Interviewer: How does a small helical binder grip a surface where acidic side chains, an exposed tryptophan and open backbone groups sit side by side? That is the problem at this site on a Cro/CI family transcriptional regulator from Pseudomonadota.

The target sequence is: MELKDRIKAARAHANLTQGQLATQVGMDQTSISNLERGKSQGTSYIAQIASVCGVSALWLAEGTGSMLHSVSNVMPGPPIISPTRRIEIVGTAQLGNDGYWVGLDVAEGWVETWSRDEDAYALRLKGDSMAPAIRSGWIAVCEPNHRLVPGEYVMVTTVDGQSMVKELLFENEEGVNLASVNAAYGERRVIAWADIEKIHYVGNILAPSKVLGRF

The starting 69-residue minibinder is: DLRRLLAGLSDEQLEALIAYFRALIREADAAIRRTRRRGGRERLREIRRRLLAIYHRIEFEYRRQQRQR

This is the structural model for those sequences.
Amino acid sequence: MELKDRIKAARAHANLTQGQLATQVGMDQTSISNLERGKSQGTSYIAQIASVCGVSALWLAEGTGSMLHSVSNVMPGPPIISPTRRIEIVGTAQLGNDGYWVGLDVAEGWVETWSRDEDAYALRLKGDSMAPAIRSGWIAVCEPNHRLVPGEYVMVTTVDGQSMVKELLFENEEGVNLASVNAAYGERRVIAWADIEKIHYVGNILAPSKVLGRF
Amino acid sequence: DLRRLLAGLSDEQLEALIAYFRALIREADAAIRRTRRRGGRERLREIRRRLLAIYHRIEFEYRRQQRQR
């Protein structure tokens, strides 16, 4: 099976016209047509064509192996084309031994970063109780729909309006066990579920230079 | 006991309970806003705390079940 035949078979598998394939990989349709007619002997777009068509890049390039990926756990992934998201800074969390949150008086701008959570929001962190691991002025990106991960950070807002960023040690039926980010403070805190207004995964900590939309 | 009740529920049932308790918490908030007497508000806040505890227990079980899949 020659390259021209493999490209034609890959496109047929994906149920795409030459024009649709060209658009999706970023090639001219004429370039796709020339490959399928044998007028071109190769292309630098083999990986993109294979990815769009859902076939093995090795098979497409060389004709070796199976056209379709096996059930192997060693598969080329699709290109990572997850867009960054504009994530609004909606508040300021006070960093102290108690980790208090202070609501925003003015718009603080936004950050752009990778997140699959459509409800992601950001908080500016204030205070030095988390230094040097997390510094005053840094931005926590919170993902309400992400699972909570022991050993990683969470944002907890208590029913009395206090907000804190802490390491989650574990959660259980009674509440959460938290540790200070700054080991020098050494504090463990247990918060019962009845005292928690909300708890969200913290997916990113960003430097202040990443903030956009400020004057 | 609540653990055993929740462990027998499907994802759809847990999601429905989460939505139901979220709505109850919203109603408690509205009731607190309408209540002028301090004693009444304090009683309503205690009810709200109990609703929060149940709500978070349901979410905890839901997250636990998702991890086991």

Designer: Every structure and binding effect here is computed, not measured. The binder's third helix does most of the work, laying H56, R57 and F60 against target W193, while arginines pair with target E171, E173 and E197. Swaps are always in the binder, and three-digit positions always belong to the target. Each round starts from the incumbent, the best design so far.

Interviewer: We begin with R64→Y and R67→P. R64 has no steady contact, and R67 forms a salt bridge with E171. Is the variant affinity-enhancing, affinity-reducing or neutral?

Designer: Affinity-enhancing, as predicted, and both swaps carry forward. The pose shifts: Y64 rests against R147, P67 has no steady partner, R63 reaches N145 and the backbone of P144, and A53 meets W193. R3 and F60 let go of E173. The new seating may explain the gain.

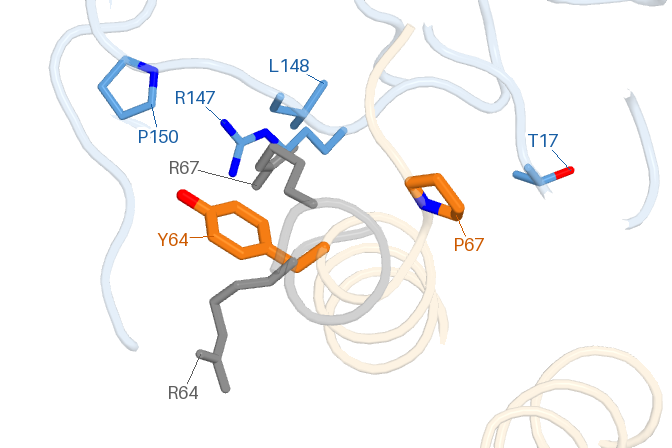
R64→Y and R67→P near target T17, R147, L148 and P150, with old side chains gray, new ones orange and target residues blue. Only one of the repeated predictions is pictured each time, with dashes for its possible hydrogen bonds; the text counts only contacts that most of the models share.

Interviewer: R48 pairs with E197, while R49 touches A194 and pairs with D195. What's the likely effect of R48→H with R49→I?

Designer: Likely a large loss in binding. No reliable pose emerges, plausibly because two positive charges facing acidic residues disappear together.

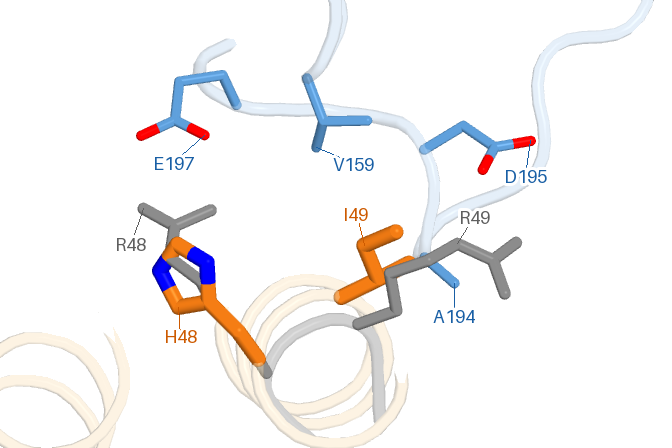
R48→H and R49→I beside target A194, D195 and E197.

Interviewer: L52 grazes the patch around I196, and A53 sits against W193 and A194. Is binding impaired by L52→F with A53→G?

Designer: Yes, severely, in the prediction, with no dependable pose. Phenylalanine may be too bulky, while glycine gives up a packing methyl group and tends to loosen helices.

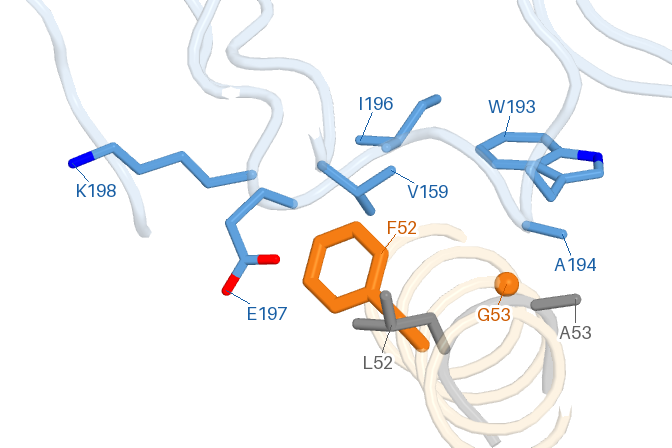
L52→F and A53→G near target W193, A194 and I196.

Interviewer: Next come E27→A, R49→K, F60→M and P67→R. E27 and P67 lack steady contacts, R49 meets A194 and D195, and F60 touches L148, E171 and W193. Is this variant worse at binding than the incumbent?

Designer: No, it's predicted to be better, and it takes over. K49 keeps both contacts, and A27 has none. M60 keeps L148 and W193 but leaves E171, while R67 lies against R147 despite their like charges. Flexible methionine may suit that hydrophobic patch, though no swap is isolated.

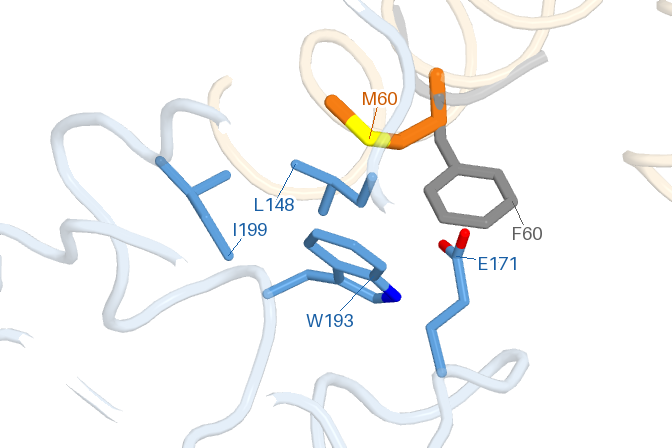
F60→M among target L148, E171, W193 and I199.

Interviewer: R57 lies against E173 and W193. R63 runs along N145, H146 and R147, hydrogen-bonding to the backbone of P144, H146 and I199. Is binding gained or reduced with R57→K and R63→Y?

Designer: Sharply reduced, as modelled, and the binder's placement becomes uncertain. Tyrosine probably cannot replace an arginine that donates hydrogen bonds to several backbone carbonyls at once, and the lysine may contribute too.

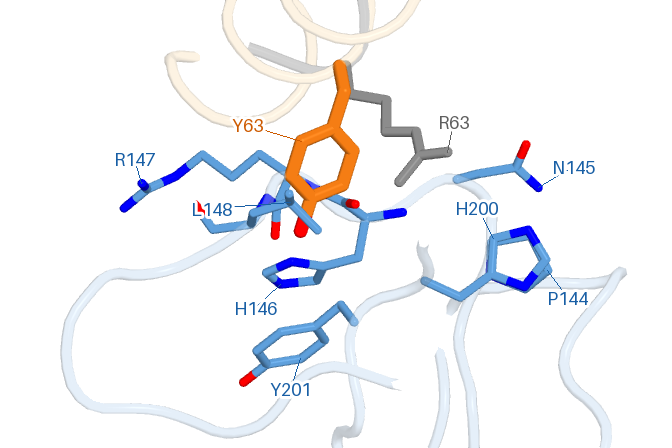
R63→Y beside target P144, N145, H146 and R147.

Interviewer: Take D1→S with L52→H. D1 sits near the similarly charged E173, and L52 brushes the I196 patch. How would you classify the variant?

Designer: Strongly affinity-reducing, by computation, without a trustworthy pose. Removing a charge repulsion seems unlikely to hurt, so suspicion falls on putting a polar ring in place of leucine.

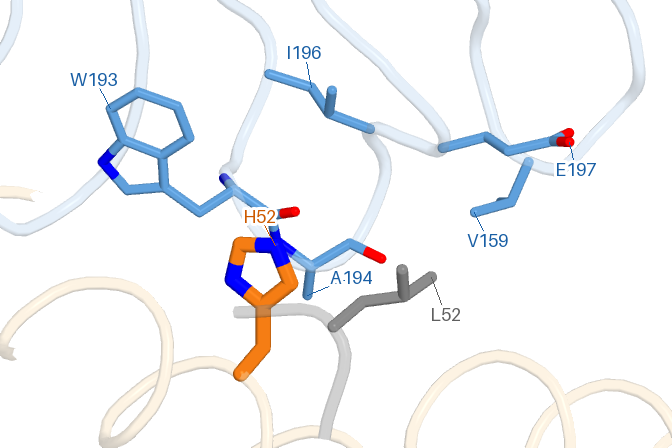
L52→H near target V159, W193, I196 and E197.

Interviewer: What's the likely effect of D1→N, K49→L, A53→E and R57→K? D1 is near E173, K49 pairs with D195, and A53 and R57 both touch W193.

Designer: Likely a heavy loss, with no settled arrangement. Leucine cannot form the salt bridge, and glutamate brings bulk and negative charge to a close contact on an acidic surface. Either could matter, as could losing R57.

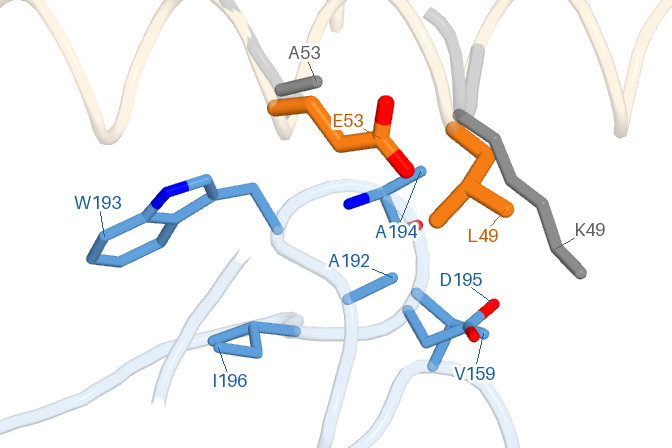
K49→L and A53→E beside target W193, A194 and D195.

Interviewer: R3 has no steady partner. H56 touches W193 and I196 and hydrogen-bonds to the I196 backbone. Is binding impaired by R3→S with H56→N?

Designer: Not at all; predicted binding is enhanced, and both swaps stay. N56 bonds to the backbone of both W193 and I196, while S3 only skims E173. L52 settles onto I196 and M60 onto I199, although R63 loses its bond to H146. The compact amide, both a donor and an acceptor, may let the helix sit more snugly, but its effect is not separated from serine's.

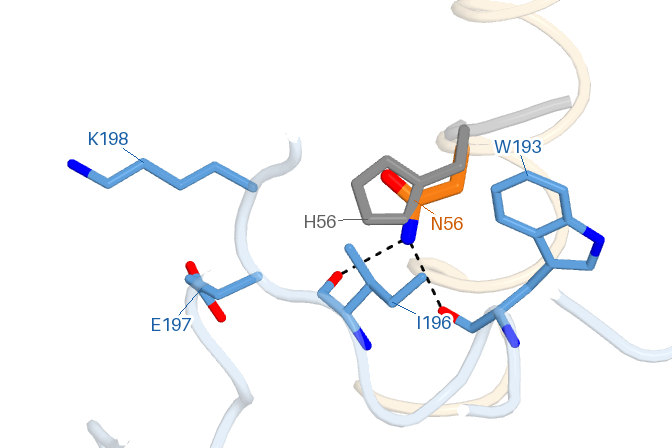
H56→N with target W193, I196, E197 and K198.

Interviewer: K49 meets A194 and D195, and R57 rests on E173 and W193. Is a variant with K49→D and R57→H worse than this incumbent?

Designer: Yes, far worse in the model, which cannot place it reliably. Aspartate would be expected to repel D195, and histidine lacks arginine's reach.

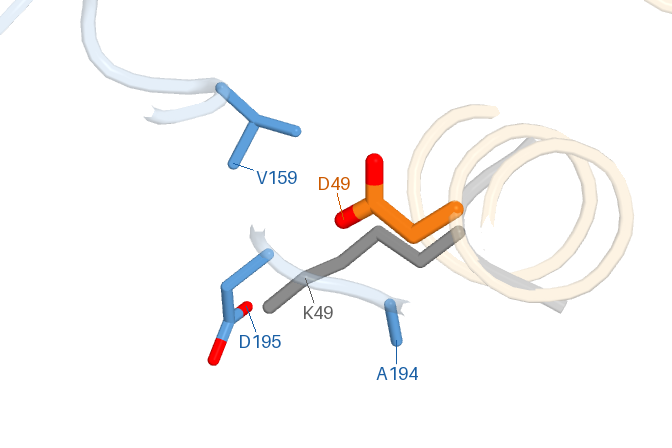
K49→D near target V159, A194 and D195.

Interviewer: Is binding gained or reduced with R48→L and R57→M? R48 pairs with E197, and R57 covers E173 and W193.

Designer: Greatly reduced, the prediction says, and no clear pose remains. Both replacements offer hydrophobic surface but no charge, which suggests that these acidic surroundings favor positive side chains.

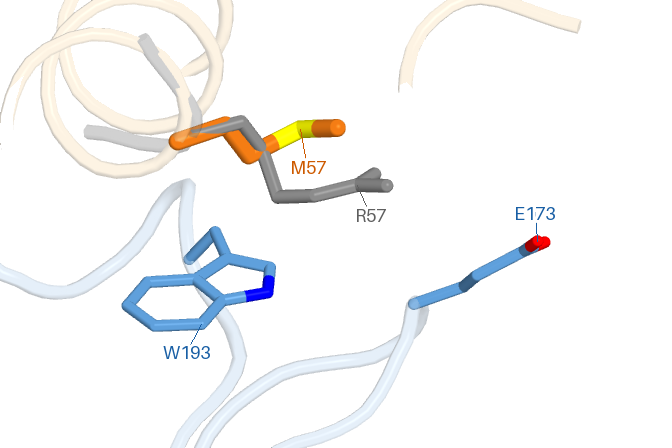
R57→M beside target E173 and W193.

Interviewer: L52 now rests on I196, and R67 on R147. Classify L52→H with R67→K: enhancing, reducing or neutral?

Designer: Strongly affinity-reducing, as computed, with the contacts unresolved. Histidine at 52 has now fared badly with two different companions, which points toward a need for leucine's nonpolar packing without proving it.

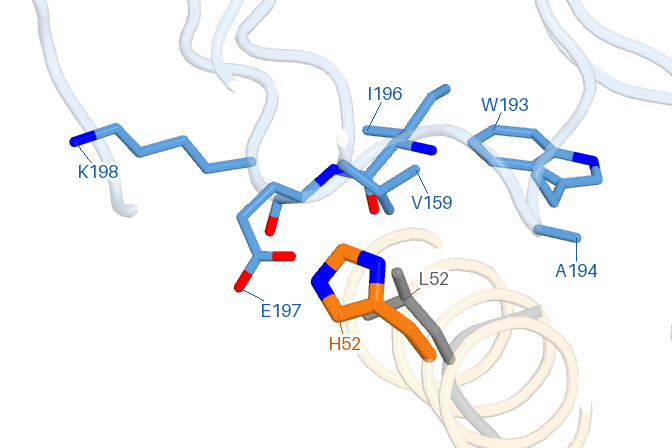
L52→H among target V159, W193, A194 and I196.

Interviewer: Consider K49→R, N56→H, R57→K and E61→Q. K49 pairs with D195, N56 bonds to the W193 and I196 backbone, R57 touches E173 and W193, and E61 has no steady contact. What's the likely effect?

Designer: Likely a large loss. R49 keeps its salt bridge and Q61 stays free, but H56 lacks the bond to W193, and K57 pairs with E173 while leaving W193. L52 loses I196, and M60 loses I199. Apparently an extra salt bridge cannot make up for looser packing and a missing hydrogen bond.

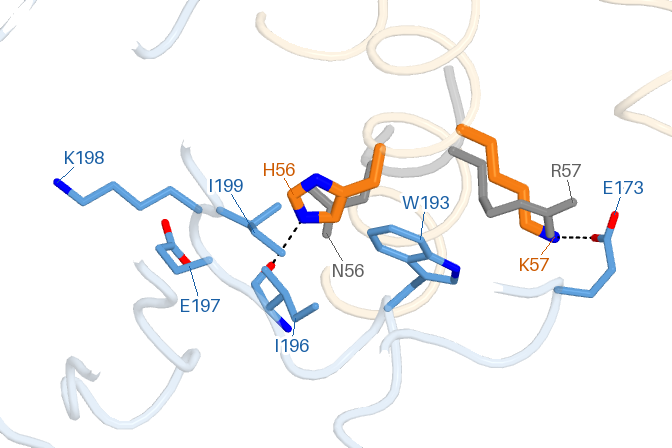
N56→H and R57→K near target E173, W193 and I196.

Interviewer: A53 nestles against W193 and A194, with R57 against E173 and W193. Is binding impaired by A53→I with R57→W?

Designer: Yes, badly, according to the model, which finds no convincing pose. Two larger side chains probably crowd W193 and hold the helix away.

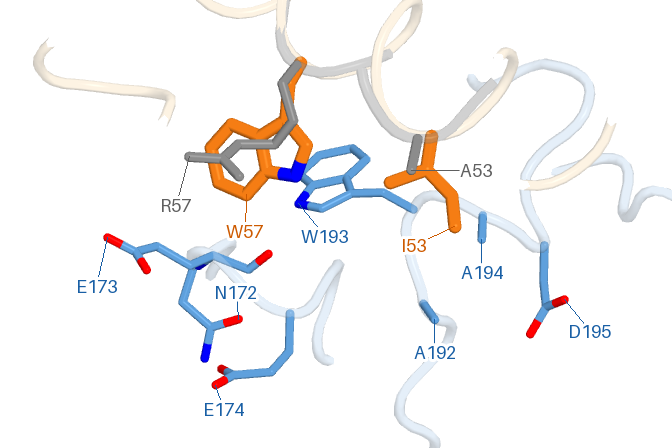
A53→I and R57→W around target E173, W193 and A194.

Interviewer: Now Q13→E, Y55→K, R57→K and M60→Y. Q13 and Y55 have no steady contacts, R57 touches E173 and W193, and M60 touches L148, W193 and I199. Is this worse than the incumbent?

Designer: Yes, it's predicted to be worse. The pose shifts, with Y60 lying along E171 to E173 and W193. K57 keeps only W193, K55 grazes E197, and E13 stays free. R63 and R67 pair with E171, but R63 loses its P144 bond, A53 leaves W193, and N56 no longer packs against I196. This resembles the starting pose, so an aromatic ring at 60 may encourage that seating.

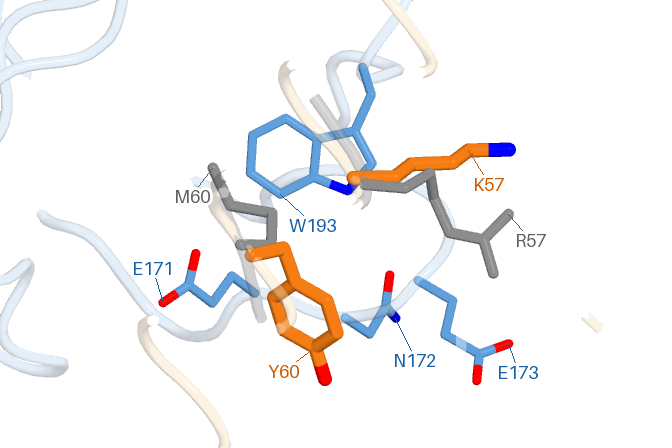
M60→Y and R57→K beside target E171, N172, E173 and W193.

Interviewer: N56 bonds to the backbone of W193 and I196, and R63 to that of P144 and I199. Is binding gained or reduced with N56→Y and R63→W?

Designer: Predicted binding is much reduced, and the pose is unresolved. Large rings are unlikely to reproduce either set of backbone bonds in the available space.

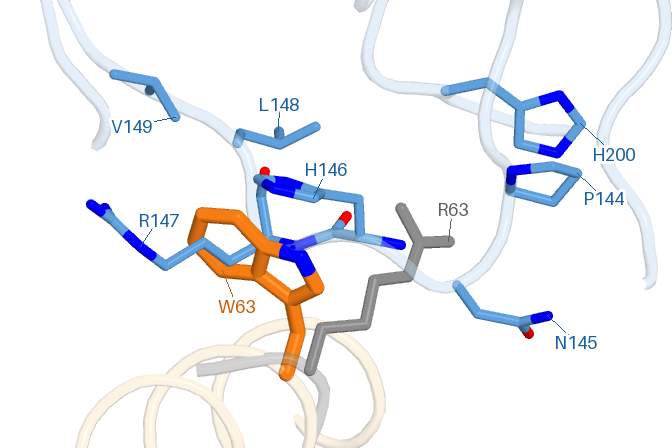
R63→W near target P144, N145, H146 and R147.

Interviewer: How would you classify R48→E, A53→E, R57→F and R63→K? R48 pairs with E197, A53 and R57 touch W193, and R63 holds the loop at P144.

Designer: Strongly affinity-reducing in the prediction, with no credible placement. Adding two acids and removing two positive charges probably repels this surface, though four simultaneous swaps obscure the cause.

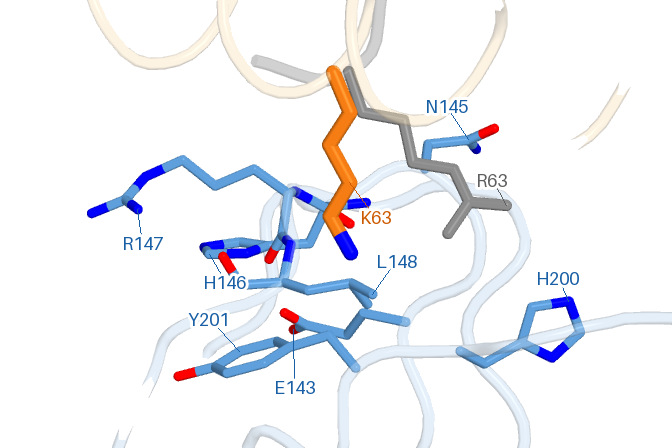
R63→K beside target N145, H146, R147 and L148.

Interviewer: What's the likely effect of K49→V with R57→L? K49 contacts A194 and D195, and R57 contacts E173 and W193.

Designer: Likely a steep loss, and the model settles on no pose. Short hydrophobic side chains presumably offer too little to the two acidic residues.

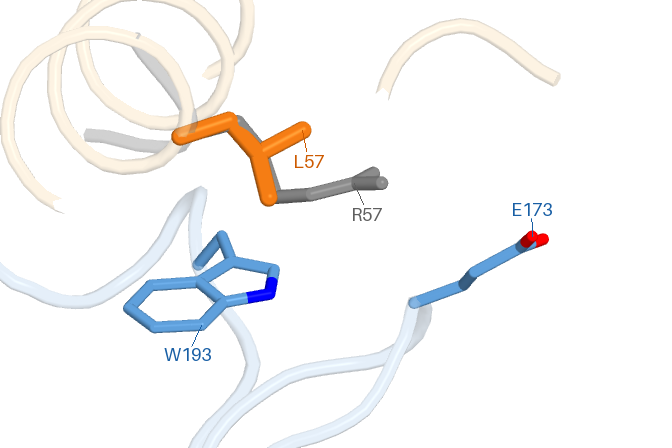
R57→L next to target E173 and W193.

Interviewer: R63 bonds to the P144 and I199 backbone, while Y64 only brushes R147. Is binding impaired by R63→Q with Y64→F?

Designer: Yes, it's expected to be severely impaired, with no reliable contacts to read. Phenylalanine removes just a hydroxyl at a marginal contact, so the shorter, neutral glutamine is the likelier cause.

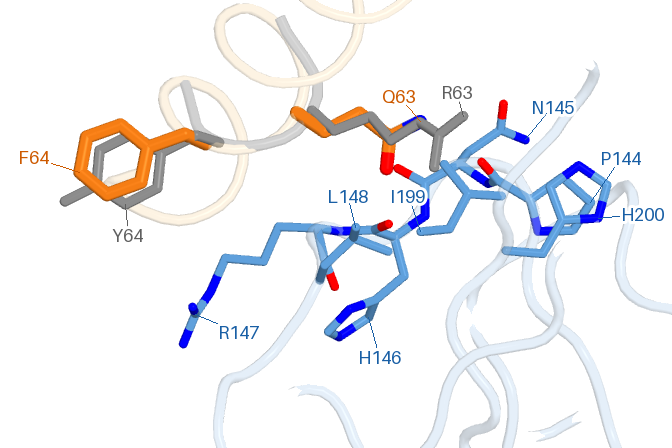
R63→Q and Y64→F near target P144, R147 and I199.

Interviewer: Which design comes out best overall?

Designer: The incumbent from round eight, carrying R3→S, E27→A, R49→K, H56→N, F60→M and R64→Y, with R67 restored. It is predicted to bind far better than the starting design, and its interface is modelled with confidence.

Its sequence is: DLSRLLAGLSDEQLEALIAYFRALIRAADAAIRRTRRRGGRERLREIRKRLLAIYNRIEMEYRYQQRQR

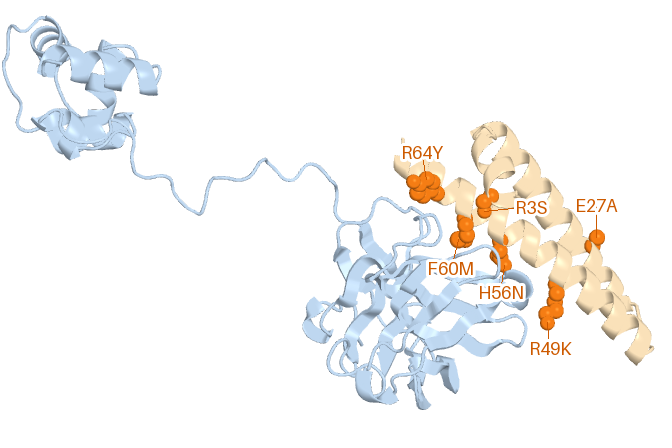
The final complex, with the target pale blue, the binder pale orange and side chains that differ from the start as orange spheres.

Interviewer: So what does this target want from a binder?

Designer: The predictions favor one helix face with a closely fitting center and positive charge at both ends. At the center, they favor leucine at 52 against I196, a small alanine at 53 against W193 and A194, asparagine at 56 bonding to backbone, and flexible methionine at 60 among L148, W193 and I199.

Around that, they favor R48 and K49 opposite E197 and D195, arginine at 57 across E173 and W193, and arginine at 63 bonding to the backbone of P144 and I199. Every variant replacing R57 or R63 fares worse, even with lysine.

They disfavor acidic or hydrophobic replacements for those positive residues, rings at 52, and extra bulk at 53 or 56. Because every round combines swaps, these preferences remain inferences, firmest where the same position recurs with different companions.